Q: The target is Gene 25-like lysozyme from Oscillospiraceae: MTLGEAKIQLASSTMEDAEDICECLKVLYSARAGEQGLDRDFGISLDAVDKPTSVAKALLAAEIVRKTKKYEPRVEVVRIEWDTSKVGQGVLIPKVVLRSV
The starting binder is a nanobody: EVQLVESGGGLVQPGGSLRLSCAASGFTFSRFTMSWVRQAPGKGLEWIGEIDTGGTTDYNPSLKSLVTISRDNSKNTLYLQMNSLRAEDTATYYCTAIFDPDDYGNFATTYWGQGTTVTVSS

Here is the predicted structure of the unmutated complex.
Amino acid sequence: MTLGEAKIQLASSTMEDAEDICECLKVLYSARAGEQGLDRDFGISLDAVDKPTSVAKALLAAEIVRKTKKYEPRVEVVRIEWDTSKVGQGVLIPKVVLRSV
Amino acid sequence: EVQLVESGGGLVQPGGSLRLSCAASGFTFSRFTMSWVRQAPGKGLEWIGEIDTGGTTDYNPSLKSLVTISRDNSKNTLYLQMNSLRAEDTATYYCTAIFDPDDYGNFATTYWGQGTTVTVSS
Repeated sequence: MTLGEAKIQLASSTMEDAEDICECLKVLYSARAGEQGLDRDFGISLDAVDKPTSVAKALLAAEIVRKTKKYEPRVEVVRIEWDTSKVGQGVLIPKVVLRSV
Repeated sequence: EVQLVESGGGLVQPGGSLRLSCAASGFTFSRFTMSWVRQAPGKGLEWIGEIDTGGTTDYNPSLKSLVTISRDNSKNTLYLQMNSLRAEDTATYYCTAIFDPDDYGNFATTYWGQGTTVTVSS
């Protein structure tokens, strides 16, 4: 099970820094923690979810929420919607829905 | 507004027991599968177990003898009972809520709490 490219949605009204926030989140969610030479916690630390899909969703949600709070505190995660259409191919695709704090 | 608020963490001695609670609001609690996840300092996330809408539980095999998950739909509350606690059980504990709708879109929705910290130390 691998994590597909995350989709990002700001759920509330227009934010002044929306473009910058989305770019920061794209970088954060695509990076793998432990591979970043300057900050080992930056990025998503789950190597893959070789676990059942319900377990994978719980673990990845926790990681996404925790890292968003740490690295992009201007927003908070409202919910994560999972596109499970490719689970048979071993891919989970998160859509992270956020709002300004 | 959806909220999941964990509570009941704190300092406990080795061999002790502790019950964590997760109070839910802003969604139809009885329709969600609930789970517990933890993260020890310096370690990755570890799935503890889940309880589905019908009350059926499933546990991480390595933790099955130490934990019990229950839910009270009338109080919108999820529980984690932990027994025979050890230093390695020191972690932040998170609850999650997963709704897996019966539709052809294959979407699921996940909410997550902020965590409560348990420290097992003498």
Where do they meet?

A: The nanobody's framework lies against a helical surface that includes target V55, L59, A62 and V65. Its CDR3 loop pairs backbone to backbone with the target strand at I80 and W82, and its CDR2 reaches target S54. The structures are predictions, and every effect on binding is calculated from a model's assessment of the interface, not measured. Numbering runs sequentially along each chain, without an antibody scheme.

Q: The first binder mutant has E to D at position 50 and T to R at position 110. What happens?

A: E50, in CDR2, hydrogen-bonds to target S54. T110, in CDR3, rests against target A61, pairs with the backbone of I80 and hydrogen-bonds to W82. Computed binding goes down sharply, and the model cannot place the mutant reliably. Arginine may be too long for threonine's niche, though the shorter aspartate could also contribute.

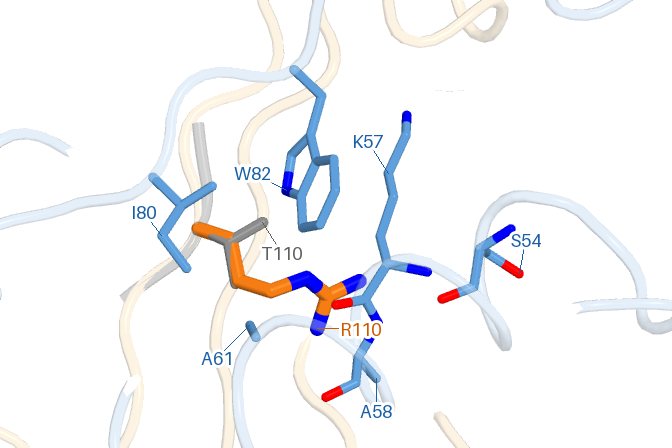
T to R at position 110 is overlaid on the earlier pose near target K57, A61, I80 and W82, with the old side chain gray, the new one orange and target residues blue. Here and below, any dashes link polar atoms that lie close in one sampled model; the description keeps to bonds found in a majority of the models.

Q: What about T to D at position 96 with Y to S at position 111?

A: Both are in CDR3, where T96 grazes target A58 and Y111 lies against target R79. The calculation strongly disfavors the pair and gives no dependable pose. Burying a charge or losing the aromatic ring could be responsible.

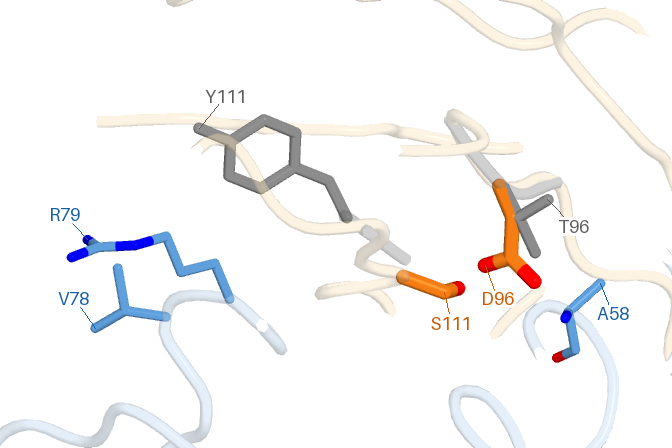
T to D at position 96 and Y to S at position 111 are overlaid on the earlier pose beside target A58, V78 and R79.

Q: And F to P at position 107 with A to S at position 108?

A: In CDR3, F107 contacts target W82 and D83, while A108 packs against W82 and pairs with its backbone. Predicted binding is improved, and this mutant becomes the working design. P107 meets target E81, and S108 keeps alanine's contacts while adding a hydrogen bond to target K57. That bond may help, as may a loop stiffened by proline, but their effects cannot be separated.

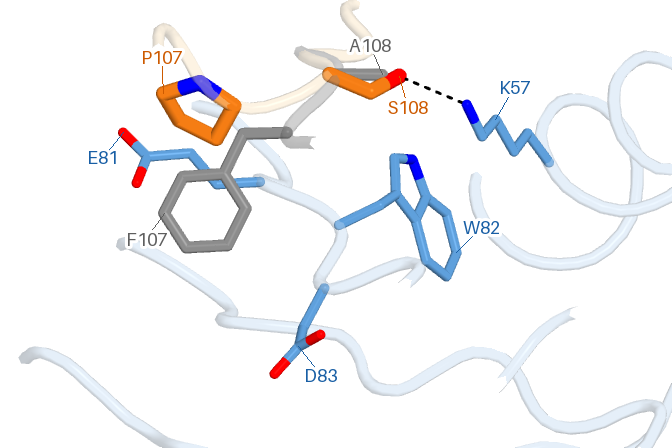
F to P at position 107 and A to S at position 108 appear with target K57, E81, W82 and D83.

Q: How does T to I at position 96 fare alongside D to Y at position 100?

A: T96 only brushes target A58, while D100, also in CDR3, forms a salt bridge with target K57. The combination is expected to reduce affinity relative to the working design. I96 now packs against A58 and Y100 against target S54, which may not repay the loss of a negative charge near the lysine.

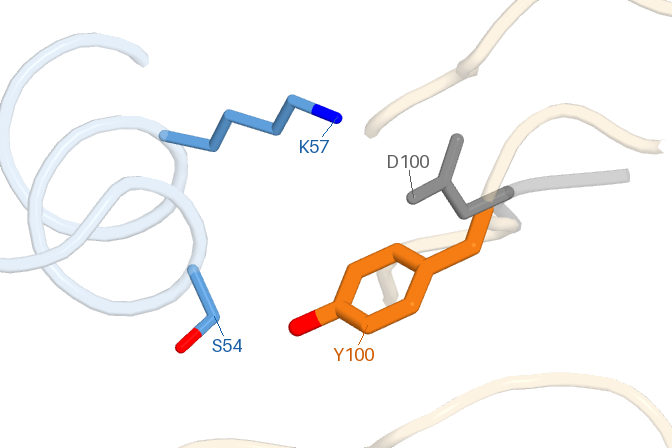
D to Y at position 100 is shown with target S54 and K57.

Q: What comes of I to T at position 98 plus T to K at position 110?

A: I98, in CDR3, leans on target K57 and A58, and T110 engages target A61, I80 and W82. Predicted binding is greatly reduced, with no trustworthy pose. A long, charged side chain may again fit poorly at 110, although this pair alone cannot assign the blame.

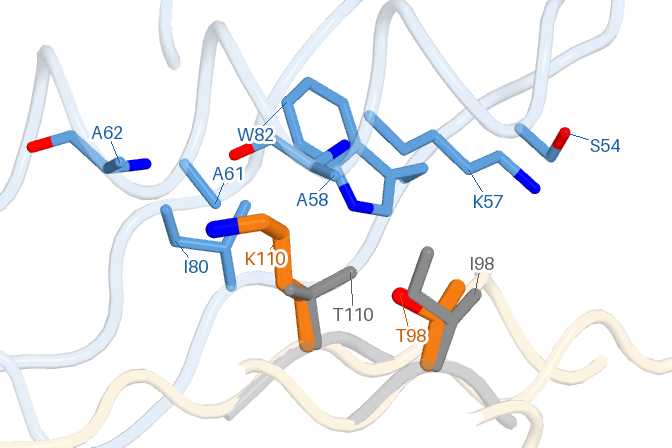
I to T at position 98 and T to K at position 110 are overlaid on the earlier pose near target K57, A58, A61, I80 and W82.

Q: Suppose the replacements are P to N at position 107 and S to Y at position 108?

A: P107 touches target E81, and S108 bonds to target K57 and the backbone of W82. This is predicted to impair binding severely. The mutant's placement is uncertain, but tyrosine may crowd the space serine occupies, and removing proline may loosen the loop.

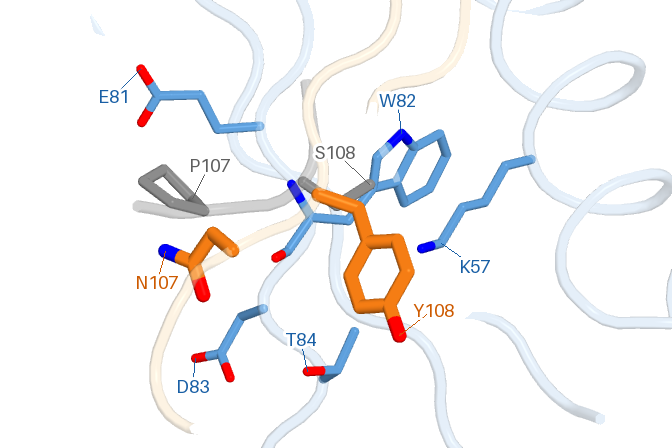
P to N at position 107 and S to Y at position 108 appear with target K57, E81, W82, D83 and T84.

Q: What about D to N at position 58 with T to V at position 110?

A: Binder D58, in CDR2, has no lasting target contact, whereas T110 meets target A61, I80 and W82. Computed binding goes down. Valine keeps the packing and backbone pairing but loses the hydrogen bond to W82, and binder I98 slips off target K57. Since N58 stays out of contact and valine is shaped like threonine, the missing hydroxyl is the likelier cause.

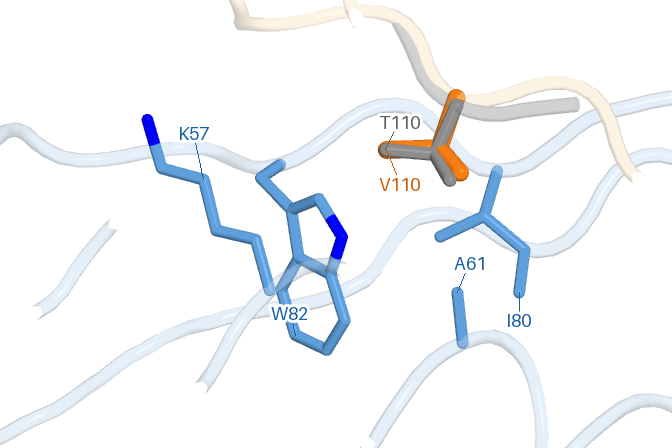
T to V at position 110 is shown among target K57, A61, I80 and W82.

Q: And P to K at position 107 with Y to S at position 111?

A: P107 and Y111 rest on target E81 and R79, respectively. The mutant is disfavored by the calculation. K107 finds no stable partner despite the nearby glutamate, and S111 just skims target V78. Binder T109 shifts from R79 to E81, and binder I98 leaves target K57. Poorer packing along the strand is a plausible explanation.

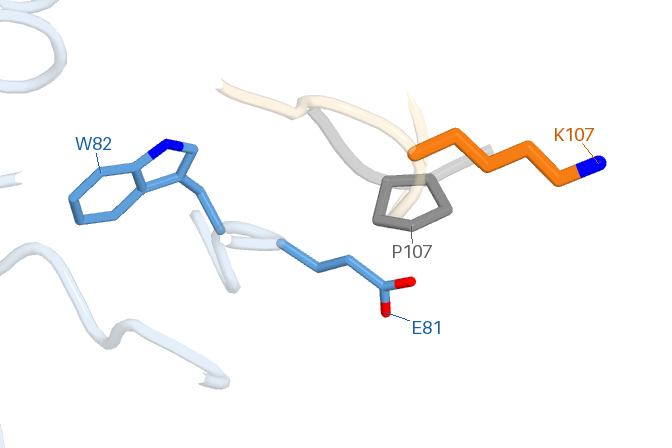
P to K at position 107 is drawn beside target E81 and W82.

Q: What does E to T at position 50 do alone?

A: E50 supplies the hydrogen bond to target S54. The replacement is expected to reduce affinity. T50 makes no consistent contact, and binder V37 loses its packing against target L59. Threonine is probably too short to reach the serine.

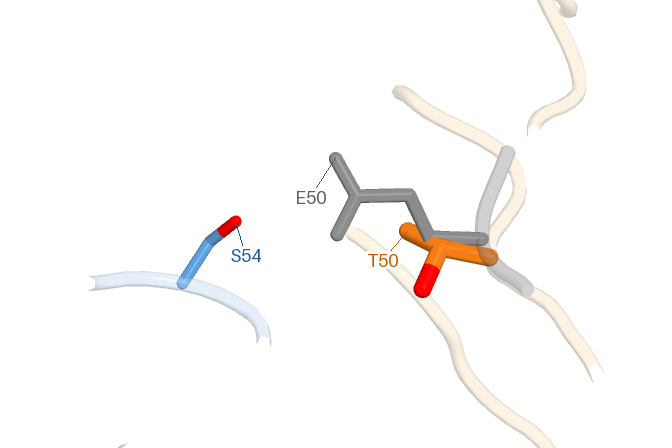
E to T at position 50 is shown with target S54.

Q: How about S to R at position 108 and T to I at position 109?

A: S108 bonds to target K57 and W82, while its CDR3 neighbor T109 lies against target R79. Predicted binding is reduced. R108 retains the W82 contacts but trades the K57 bond for one to target T84. I109 still meets R79, and binder W112 gains packing against target I80. A positive charge near K57 may outweigh those gains.

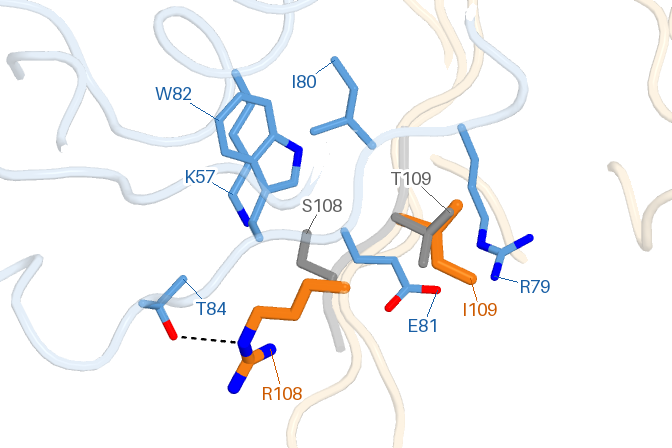
S to R at position 108 and T to I at position 109 appear with target K57, R79, W82 and T84.

Q: And S to E at position 108?

A: Serine sits against target W82 and hydrogen-bonds to target K57. With glutamate, computed binding goes down. E108 keeps the W82 contacts and forms a salt bridge with K57, but binder D100 loses its own bridge to that lysine, and binder I98 comes away from the helix. The larger side chain seems to displace an existing partner of K57, so a new salt bridge need not be a net gain.

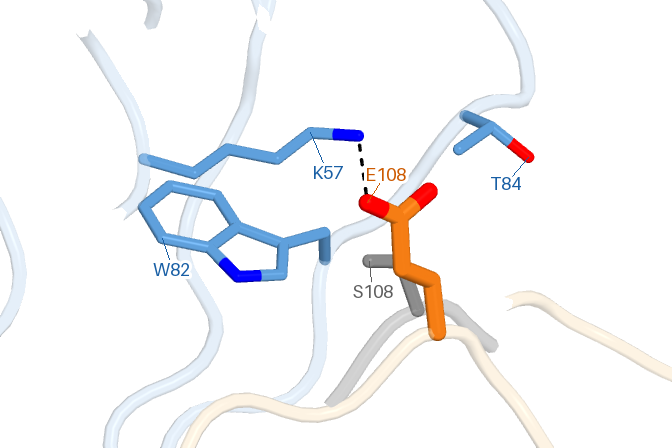
S to E at position 108 is drawn with target K57, W82 and T84.

Q: What follows from T to W at position 109 with Y to N at position 111?

A: Both original residues press against target R79. The pair is predicted to impair binding greatly. W109 spans target R79 and E81, and N111 bonds to the backbone of target V78, but binder E50 and I98 lose their helix contacts. The altered fit on the strand may shift the nanobody, besides costing it the tyrosine ring.

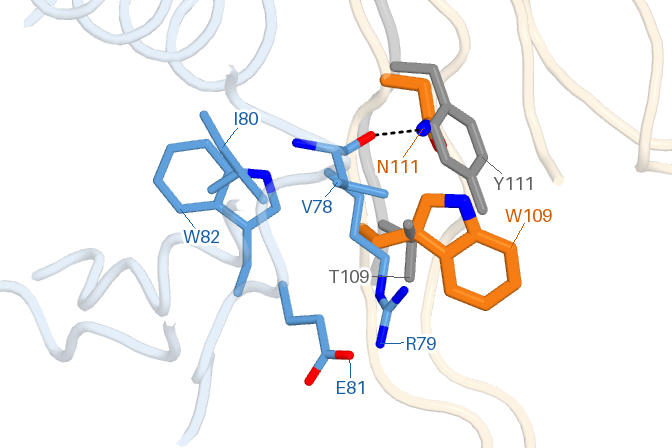
T to W at position 109 and Y to N at position 111 appear along target V78 through W82.

Q: What about D to L at position 100?

A: D100 is salt-bridged to target K57. The calculation disfavors leucine, which only grazes that lysine. As with tyrosine, the lost negative charge is a likely reason.

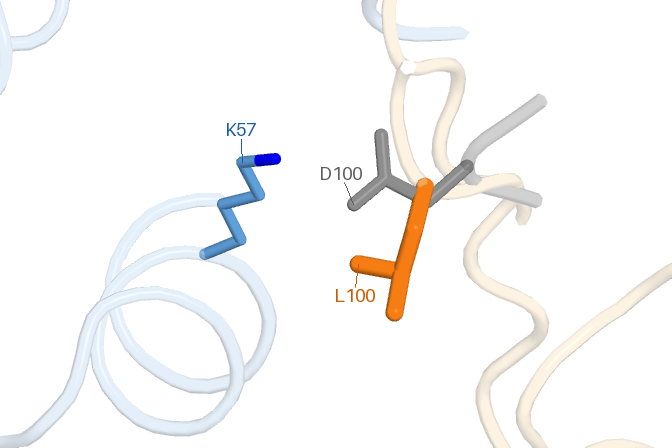
D to L at position 100 is shown beside target K57.

Q: And I to T at position 98 by itself?

A: I98 packs against target K57 and A58. Computed binding goes up, so T98 joins the working design. It makes only glancing contact with K57, and the contacts do not explain the gain, though a smaller, polar residue may suit these charged surroundings. The result also points to lysine at 110 as the problem in the earlier pairing.

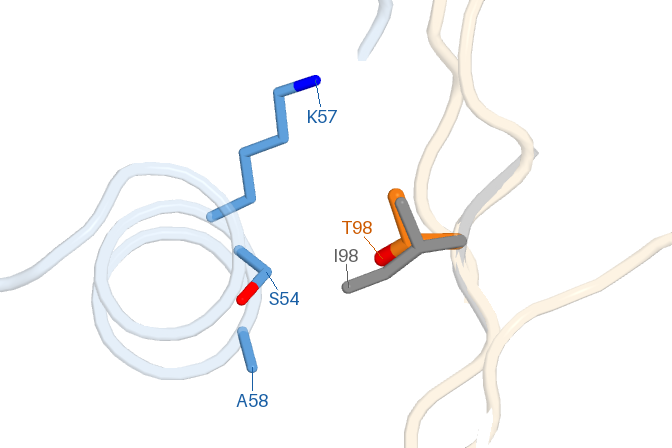
I to T at position 98 appears with target S54, K57 and A58.

Q: How does P to S at position 101 compare?

A: This CDR3 proline lightly brushes target K57. Predicted binding is essentially unchanged, and the working design keeps proline. S101 has no persistent contact, suggesting that the position contributes little directly.

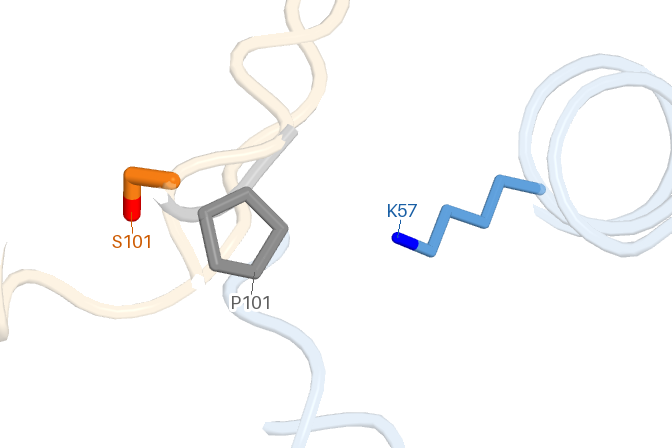
P to S at position 101 is drawn near target K57.

Q: What about F to S at position 99 with D to E at position 100?

A: F99, in CDR3, has no regular contact with the target, and D100 bridges to target K57. The pair is expected to enhance affinity, and both replacements enter the working design. Neither new residue holds a stable contact, so the contacts leave this unexplained. Glutamate preserves the negative charge, which may matter more than a fixed salt bridge, and removing phenylalanine may change how the loop settles.

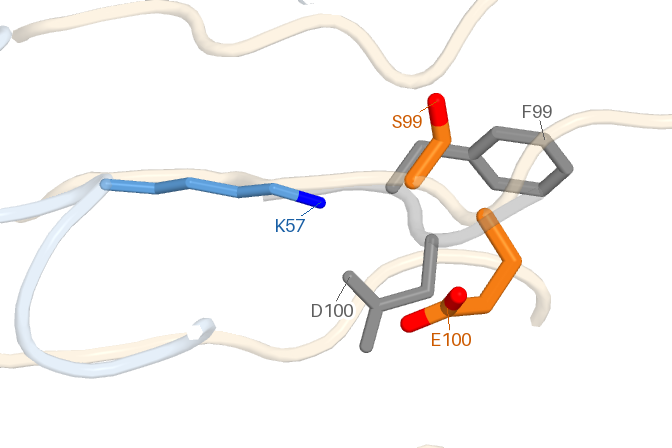
F to S at position 99 and D to E at position 100 are shown with target K57.

Q: And T to Y at position 109 with T to W at position 110?

A: T109 touches target R79, and T110 meets target A61, I80 and W82. Computed binding goes down steeply. Y109 adds target E81, and W110 spreads onto target A62 and V65, but the hydrogen bond from position 110 to W82 disappears, as does binder S108's packing on W82. The added bulk probably disturbs a close fit along the strand.

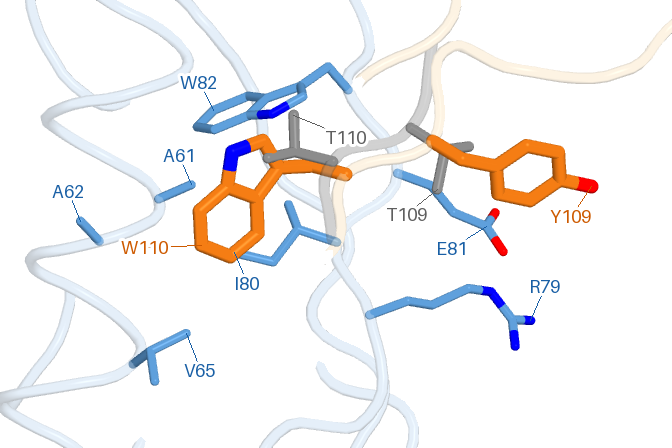
T to Y at position 109 and T to W at position 110 appear with target A61, A62, V65 and R79 through W82.

Q: What happens with E to L at position 50 and T to G at position 109?

A: E50 bonds to target S54, and T109 rests on target R79. This mutant is heavily disfavored by the calculation. L50 merely skims target S54 and V55, and G109 has only faint contact with the strand. Leucine cannot supply the hydrogen bond, and glycine may make the paired segment too flexible.

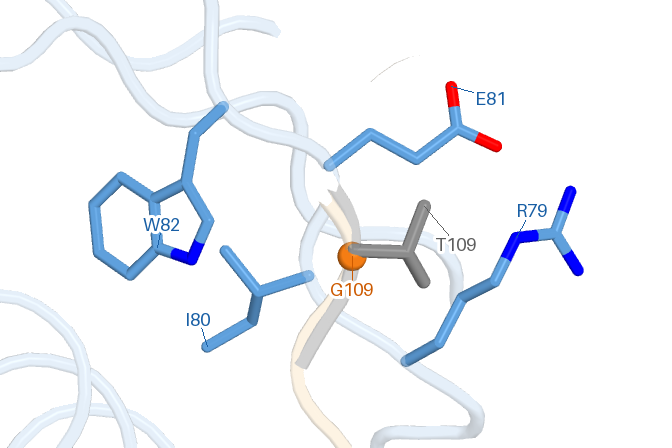
T to G at position 109 is drawn along target R79, I80, E81 and W82.

Q: And E to Q at position 50 with Y to E at position 111?

A: E50 bonds to target S54, while Y111 covers target R79. Predicted binding is much reduced. Q50 keeps the hydrogen bond, but E111 scarcely reaches target V78 and R79 and forms no salt bridge, and binder T109 moves from R79 to target E81. Losing the ring seems the likelier cause, though the charge at 50 may also count.

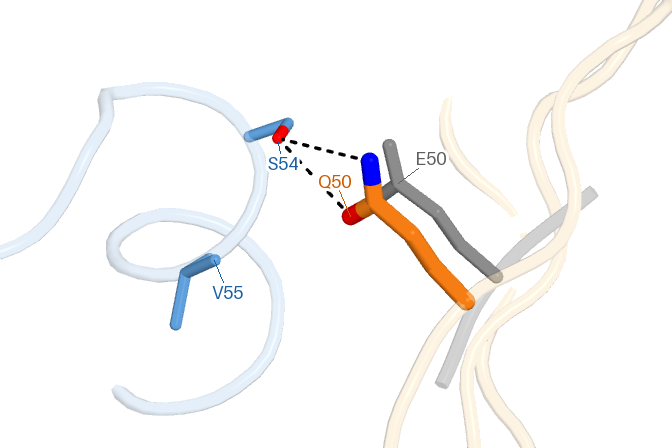
E to Q at position 50 is shown with target S54 and V55.

Q: Which design ranks highest overall?

A: It is the working design carrying T98, S99, E100, P107 and S108: EVQLVESGGGLVQPGGSLRLSCAASGFTFSRFTMSWVRQAPGKGLEWIGEIDTGGTTDYNPSLKSLVTISRDNSKNTLYLQMNSLRAEDTATYYCTATSEPDDYGNPSTTYWGQGTTVTVSS
Its predicted binding is greatly improved over the start, and its interface is modelled with confidence.

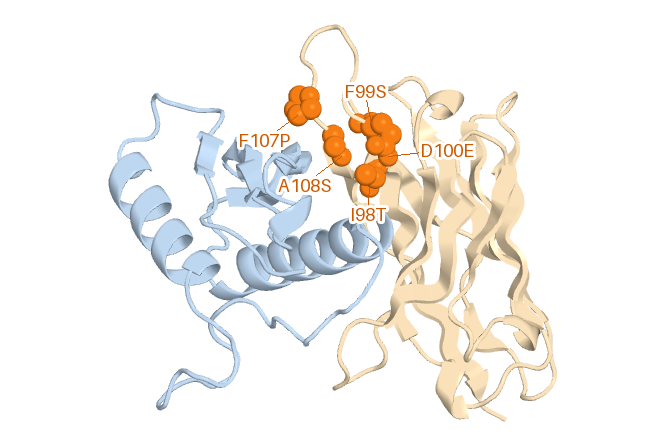
The whole final complex shows the target in pale blue and the binder in pale orange, with side chains that differ from the start as orange spheres.

Q: So what does this target want from a binder?

A: The predictions favor hydrophobic framework residues, L45, W47 and W112, against the helical surface, although none is varied here. Binder positions 108 and 110 pair with the target strand's backbone, and small hydroxyl side chains suit both: serine reaches target K57, and threonine bonds to target W82. Around them, the favored binder has proline at 107 against target E81, threonine at 109 and tyrosine at 111 against target R79, and glutamate at 50 reaching target S54. Threonine at 98 and the combination of serine at 99 with glutamate at 100 are also favored, despite little direct contact.

The calculations argue against bulky or charged residues at 108 and 110, a shorter or nonpolar residue at 50, loss of the ring at 111 and loss of the acid at 100, though much of that evidence comes from paired replacements. Extra contacts are not favored when they come at the cost of the hydrogen bonds and packing along the strand.